# Mutating an antibody Fv against a Vibrio transcriptional regulator

The target is a transcriptional regulator from Vibrio, possibly a single domain of it.

Target sequence: MNQSILFSDQVTWDDTTEMVEFHAHQSGMLIVCLVSLEKLAQLAYQKEVAKHEAVAIFDSVRFDIEEIAEALIEDESFDEQGKIIIR

Starting Fv, numbered sequentially along each chain: VH: QVQLVESGPEMRKPGESLKISCKTSGYTFTRFGIAWVRQLPGKGLQWMGIIAPHLFFERYHPSVQGHVTMSTDSSLTTAYLQWSSLKASDTGIYYCARRDRDDYGRSYLDSWGQGTLVTVSS VL: DIQLTQSPDSLAVSLGERATINCKSSQSLYSLRFQKDRFAWYQHKSGQPPKLLFFWNSTRASGVSDRFSGSGSGTDFTLTIDNLQAEDVALYYCQHNPGLKYNFGQGTKLEIK

Every structure and binding effect here is a computed prediction; nothing has been measured.

## Variant 1: VH R59->N / VL Y30->N

Problem: May I ask whether VH R59->N / VL Y30->N is bad news for predicted binding?

Solution: Yes, it's bad news. VH R59 forms salt bridges with target E74 and D75 and hydrogen-bonds to the A71 backbone, while VL Y30 makes backbone hydrogen bonds with target N2 and S4. Both asparagines only graze the target. Their shorter reach may be the cost, though we cannot separate the two mutations. The starting design remains our baseline.

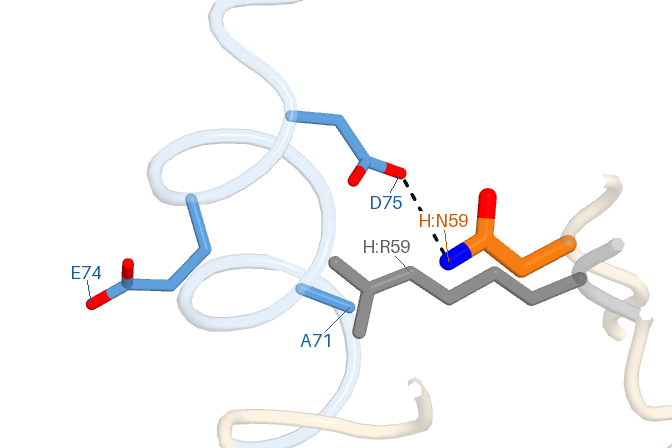
VH R59->N, with the old side chain gray, the new one orange, and target A71, E74 and D75 blue. In every panel, a dashed line is a polar contact in that particular model; the discussion ignores those that don't recur across predictions.

## Variant 2: VL L32->I

Problem: Could you check whether VL L32->I gives the target a stronger predicted partner than the baseline?

Solution: No, an equivalent one. Isoleucine keeps the backbone hydrogen bond and packing with target S4, and trades target L6 for N2. Side-chain branching seems to matter little here. We keep leucine.

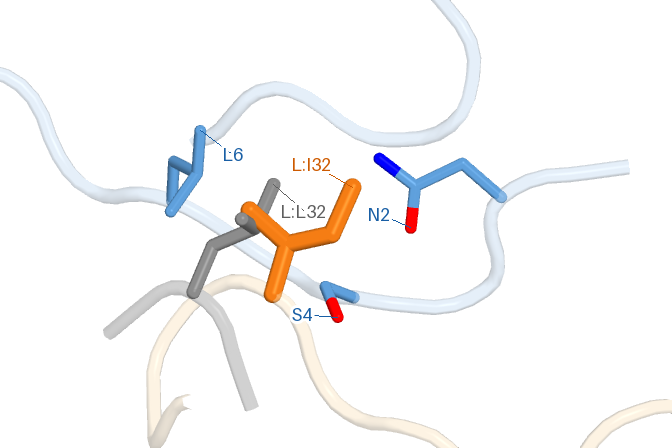
VL L32->I beside target N2, S4 and L6.

## Variant 3: VH F56->W

Problem: After VH F56->W, how well is this Fv expected to bind?

Solution: Probably about as well as before. Tryptophan retains the backbone hydrogen bond with target K39 and still rests against Q42. Contact with target L43 goes, while VH R31 picks up target Y45. A larger aromatic ring appears tolerated without benefit, so the baseline stands.

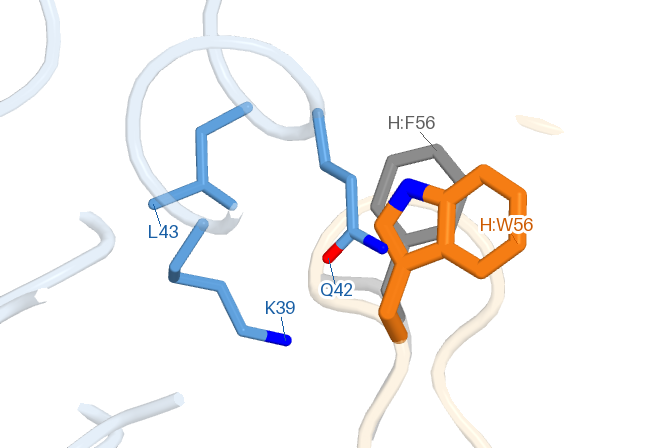
VH F56->W beside target K39, Q42 and L43.

## Variant 4: VH F56->N / VH F57->I

Problem: Will VH F56->N / VH F57->I let the modelled Fv engage the target more strongly?

Solution: No, far less strongly. In the baseline, VH F56 covers target Q42 and L43, and VH F57 covers target I68, A71 and L72. The variant cannot be placed reliably, so its contacts are unknown. Stripping both rings from this largely nonpolar helical surface is a plausible cause.

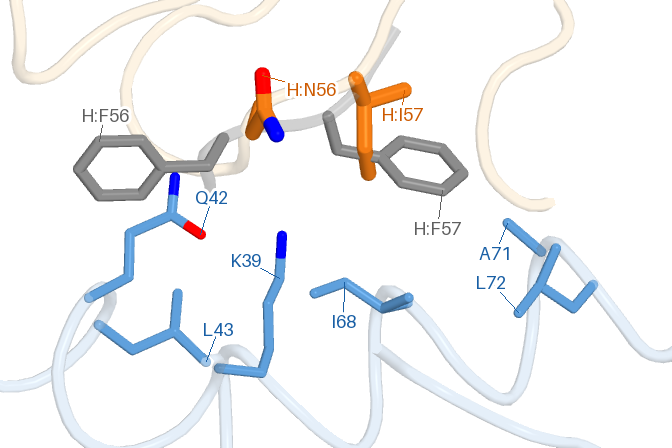
VH F56->N / VH F57->I with target K39, Q42, L43, I68, A71 and L72.

## Variant 5: VL P98->G

Problem: What's the predicted effect of VL P98->G on binding?

Solution: Negative. Proline leans on target E74, whereas glycine finds no lasting contact. Farther away, VL L32 lets go of target S4, and VH R59 loses its hydrogen bond to target A71. Proline restrains a backbone and glycine frees it, so a looser CDR-L3 may be responsible.

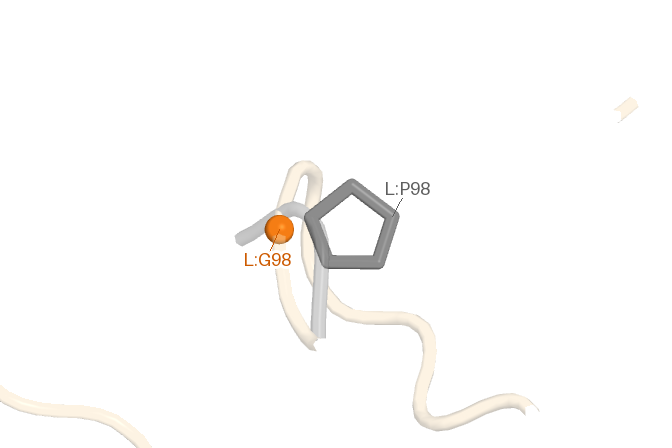
VL P98->G, with the old Fv laid onto the new pose and no target residue near enough to draw.

## Variant 6: VH D103->R / VL F39->L

Problem: Is VH D103->R / VL F39->L bad news for predicted binding?

Solution: No, neither good nor bad. VH residue 103 lies against target F63 with either charge, which suggests that this contact is indifferent to charge. VL residue 39 has no persistent target contact before or after. Neither mutation is kept.

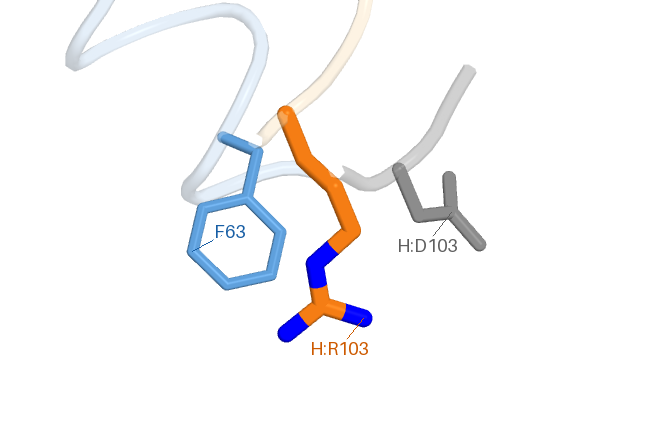
VH D103->R beside target F63.

## Variant 7: VH H54->Y / VH F57->L

Problem: Does VH H54->Y / VH F57->L give the target a stronger predicted partner than the baseline?

Solution: Yes, a stronger partner. Like histidine, tyrosine skims target L43, Y45 and D64, and it also just reaches E67. Leucine only brushes target I68, where phenylalanine covered I68, A71 and L72. These contacts do not explain the gain, and neither mutation can claim it alone. Both enter the baseline.

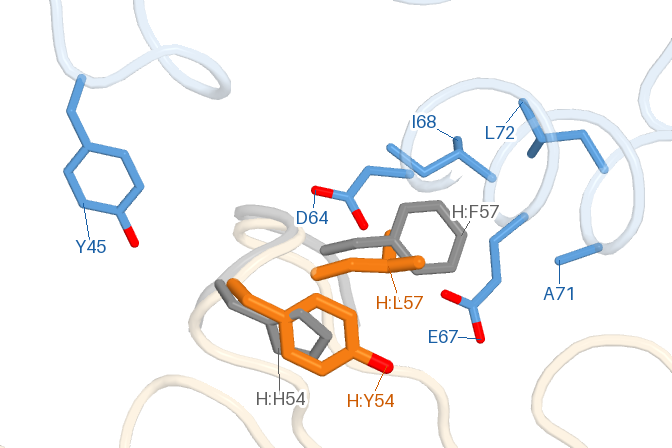
VH H54->Y / VH F57->L with target Y45, D64, E67, I68, A71 and L72.

## Variant 8: VH P53->L / VH D100->G / VL Q35->G

Problem: After VH P53->L / VH D100->G / VL Q35->G, how well is the Fv expected to bind?

Solution: Probably better than before. None of these positions holds a steady target contact in either form, but VH Y54 now settles against target E67 as VL L100 leaves it. The effect may be indirect, through loop shape or one fewer negative charge facing an acidic target. All three are carried forward.

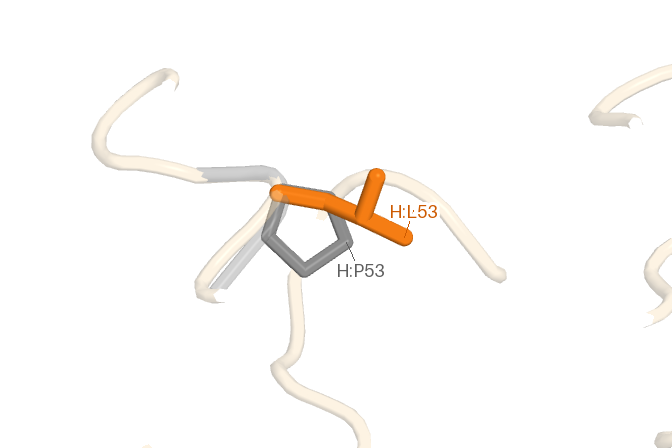
VH P53->L, with no target residue near enough to draw.

## Variant 9: VL R33->W / VL P98->S / VL G99->A

Problem: Will VL R33->W / VL P98->S / VL G99->A let the modelled Fv engage more strongly?

Solution: No, far less strongly. Baseline VL R33 pairs with target E66 and E70, lies against F7 and hydrogen-bonds to the F63 backbone. VL P98 grazes target E74, with which VL G99 makes a backbone hydrogen bond. No dependable complex emerges for the variant. Tryptophan cannot form salt bridges, which makes it one suspect among three.

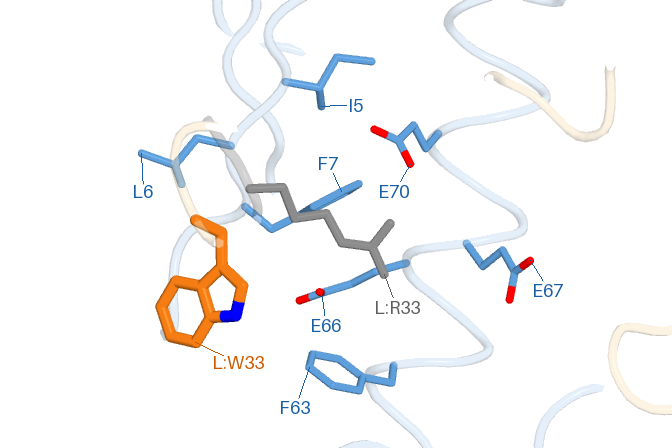
VL R33->W laid onto the baseline pose, with target residues including F7, F63, E66 and E70.

## Variant 10: VL G99->A

Problem: What's the predicted effect of VL G99->A alone?

Solution: Neutral. The backbone hydrogen bond with target E74 gives way to packing against E70 and A71, apparently an even trade. This points to the other two mutations, or the combination, as the trouble in variant 9. Glycine stays.

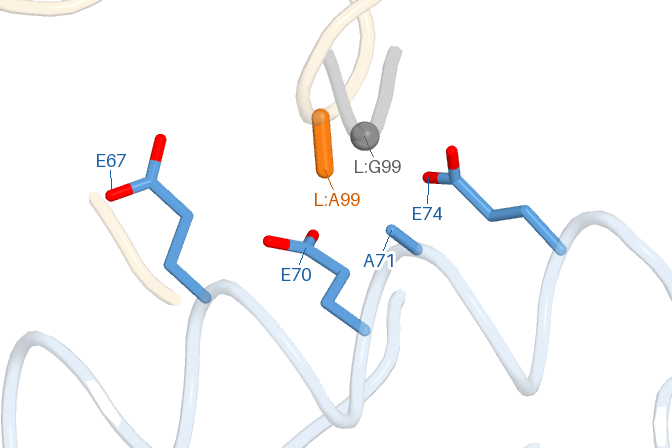
VL G99->A beside target E67, E70, A71 and E74.

## Variant 11: VH L55->I / VL Y30->K

Problem: Would you say VH L55->I / VL Y30->K is bad news for predicted binding?

Solution: Yes, very bad news. VH L55 nestles against target D64, E67 and I68 and makes a backbone hydrogen bond with K39. Isoleucine keeps only I68 and adds L43. VL K30 loses tyrosine's backbone hydrogen bond with target S4. The Fv shifts, bringing VL R33 near the similarly charged target R62. Either mutation could have unseated it.

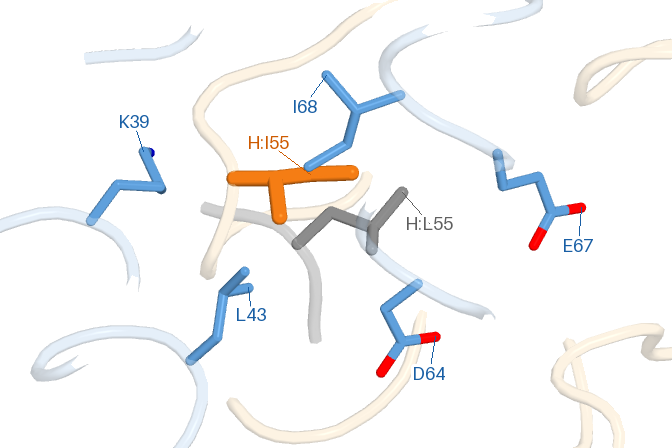
VH L55->I with target K39, L43, D64, E67 and I68.

## Variant 12: VL Y30->I / VL L32->K / VL P98->A

Problem: Could you check whether VL Y30->I / VL L32->K / VL P98->A makes a stronger predicted partner?

Solution: No, a much weaker one. VL residues 30 and 32 both release target S4, while alanine grazes target E74 much as proline did. The Fv moves, and VH Y54 comes off target E67. Losing the target's N-terminal loop is a likely cause, although removing proline may contribute.

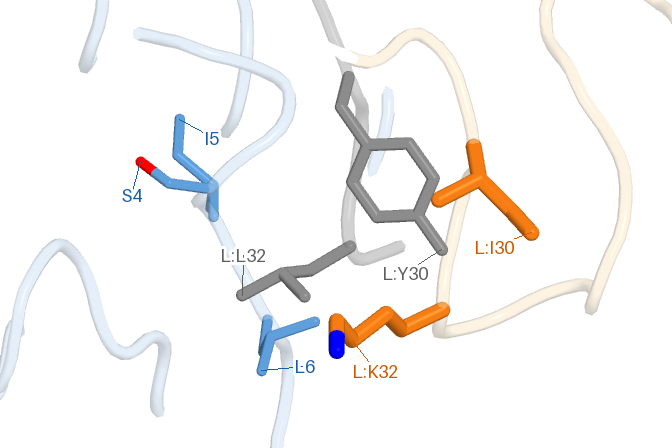
VL Y30->I / VL L32->K beside target S4, I5 and L6.

## Variant 13: VL L32->E / VL T59->N

Problem: After VL L32->E / VL T59->N, how well is the Fv expected to bind?

Solution: Probably about as well as before. Glutamate preserves the packing against target S4 and adds a backbone hydrogen bond there. VL residue 59 makes no lasting contact either way. As in variant 2, staying against S4 seems to count more than side-chain identity. The baseline is unchanged.

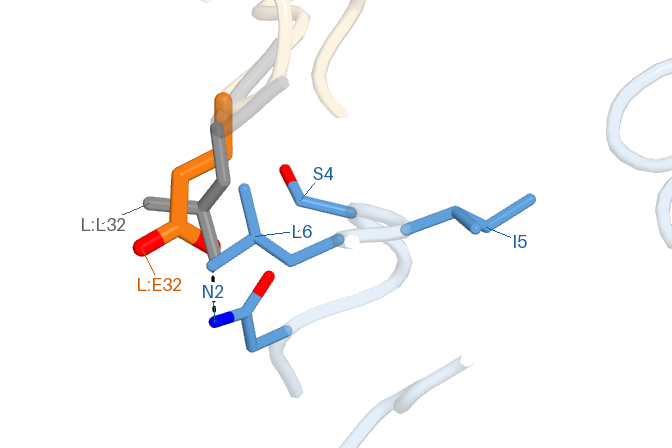
VL L32->E beside target N2, S4, I5 and L6.

## Variant 14: VH F56->N / VH R106->N

Problem: Will VH F56->N / VH R106->N let the modelled Fv engage more strongly?

Solution: No, far less strongly, and its placement becomes uncertain. Baseline VH F56 rests on target Q42 and L43, whereas VH R106 has no steady partner. Variant 4 also carried VH F56->N, so suspicion falls on the lost ring. That mutation is never tested alone, however, and removing a positive charge could also hurt.

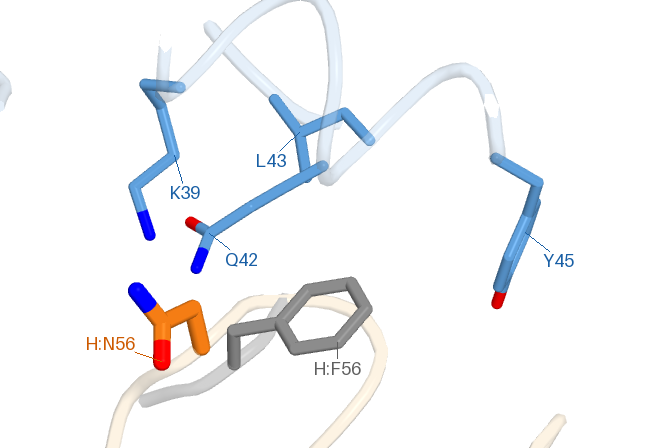
VH F56->N laid onto the baseline pose, with target K39, Q42, L43 and Y45.

## Variant 15: VH R59->Q

Problem: What's the predicted effect of VH R59->Q on binding?

Solution: Positive, and by a large margin. Arginine's salt bridge with target D75 is replaced by packing against D75 and a hydrogen bond to the A71 backbone. Elsewhere, VH R106 gains a salt bridge with target D64, VL P98 returns to target E74, and VL K101 swaps its salt bridge with target D75 for a hydrogen bond to the E74 backbone.

Glutamine may fit where arginine is bulky and asparagine falls short, though variant 1 also changed VL Y30. This becomes the baseline.

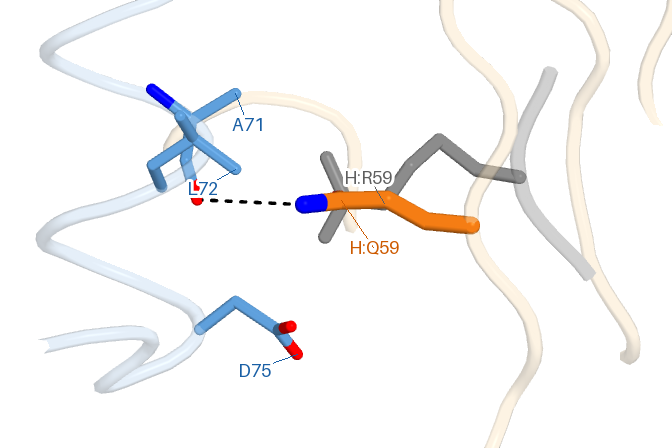
VH R59->Q beside target A71, L72 and D75.

## Variant 16: VL R33->K / VL P98->H

Problem: May I ask whether VL R33->K / VL P98->H is bad news for predicted binding?

Solution: Yes, very bad news. Lysine forms salt bridges with target E66 and E70 but lacks arginine's packing against F7 and E66. Histidine still meets target E74, yet VL K101 stops packing there, and VH R106 loses its salt bridges with target D64 and E67. Keeping the charge is apparently not enough: arginine's flat shape, proline's rigidity or both may matter.

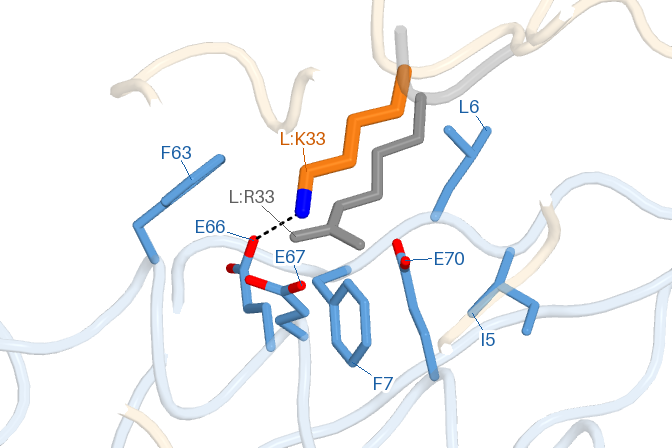
VL R33->K with target residues including F7, F63, E66 and E70.

## What the predictions favor

The best design is variant 15, predicted to bind far better than the start. It carries VH P53->L / H54->Y / F57->L / R59->Q / D100->G and VL Q35->G.

Final Fv: VH: QVQLVESGPEMRKPGESLKISCKTSGYTFTRFGIAWVRQLPGKGLQWMGIIALYLFLEQYHPSVQGHVTMSTDSSLTTAYLQWSSLKASDTGIYYCARRGRDDYGRSYLDSWGQGTLVTVSS VL: DIQLTQSPDSLAVSLGERATINCKSSQSLYSLRFGKDRFAWYQHKSGQPPKLLFFWNSTRASGVSDRFSGSGSGTDFTLTIDNLQAEDVALYYCQHNPGLKYNFGQGTKLEIK

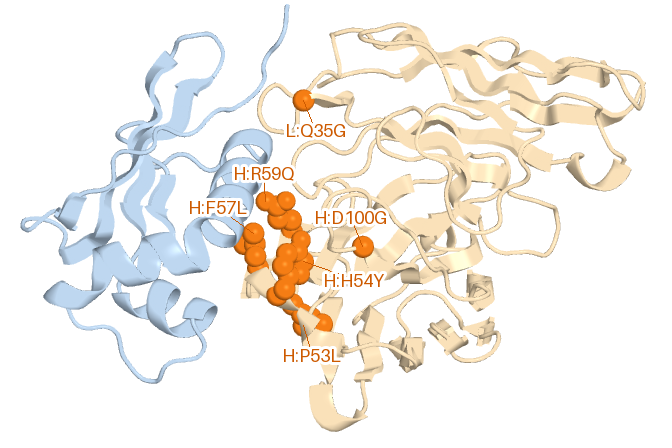
The whole final complex, with the target pale blue, the Fv pale orange and side chains that differ from the start as orange spheres.

What, then, does this target want? Along its acidic helix, the favored design presents arginines: VH R99 to target E67, VH R106 to target D64 and E67, and VL R33 and R38 to target E70. Near target A71 and D75, however, the predictions prefer neutral glutamine at VH 59, the only gain traced to a single mutation.

Around target L43 and I68, they favor nonpolar CDR-H2 side chains, with leucine at VH 55 and an aromatic ring at VH 56. Leucine suffices at VH 57 alongside VH Y54, which hydrogen-bonds to target E67. They also favor VL Y30 at target S4 and VL P98 at target E74, while VL 32 accepts leucine, isoleucine or glutamate.

What should you avoid? Glycine at VL 98 is predicted to weaken binding by itself. Asparagine at VH 56, isoleucine at VH 55, and every tested replacement of VL Y30 or VL R33 appear only in poorer variants. Since these always came with other mutations, treat them as risks whose individual costs are unknown.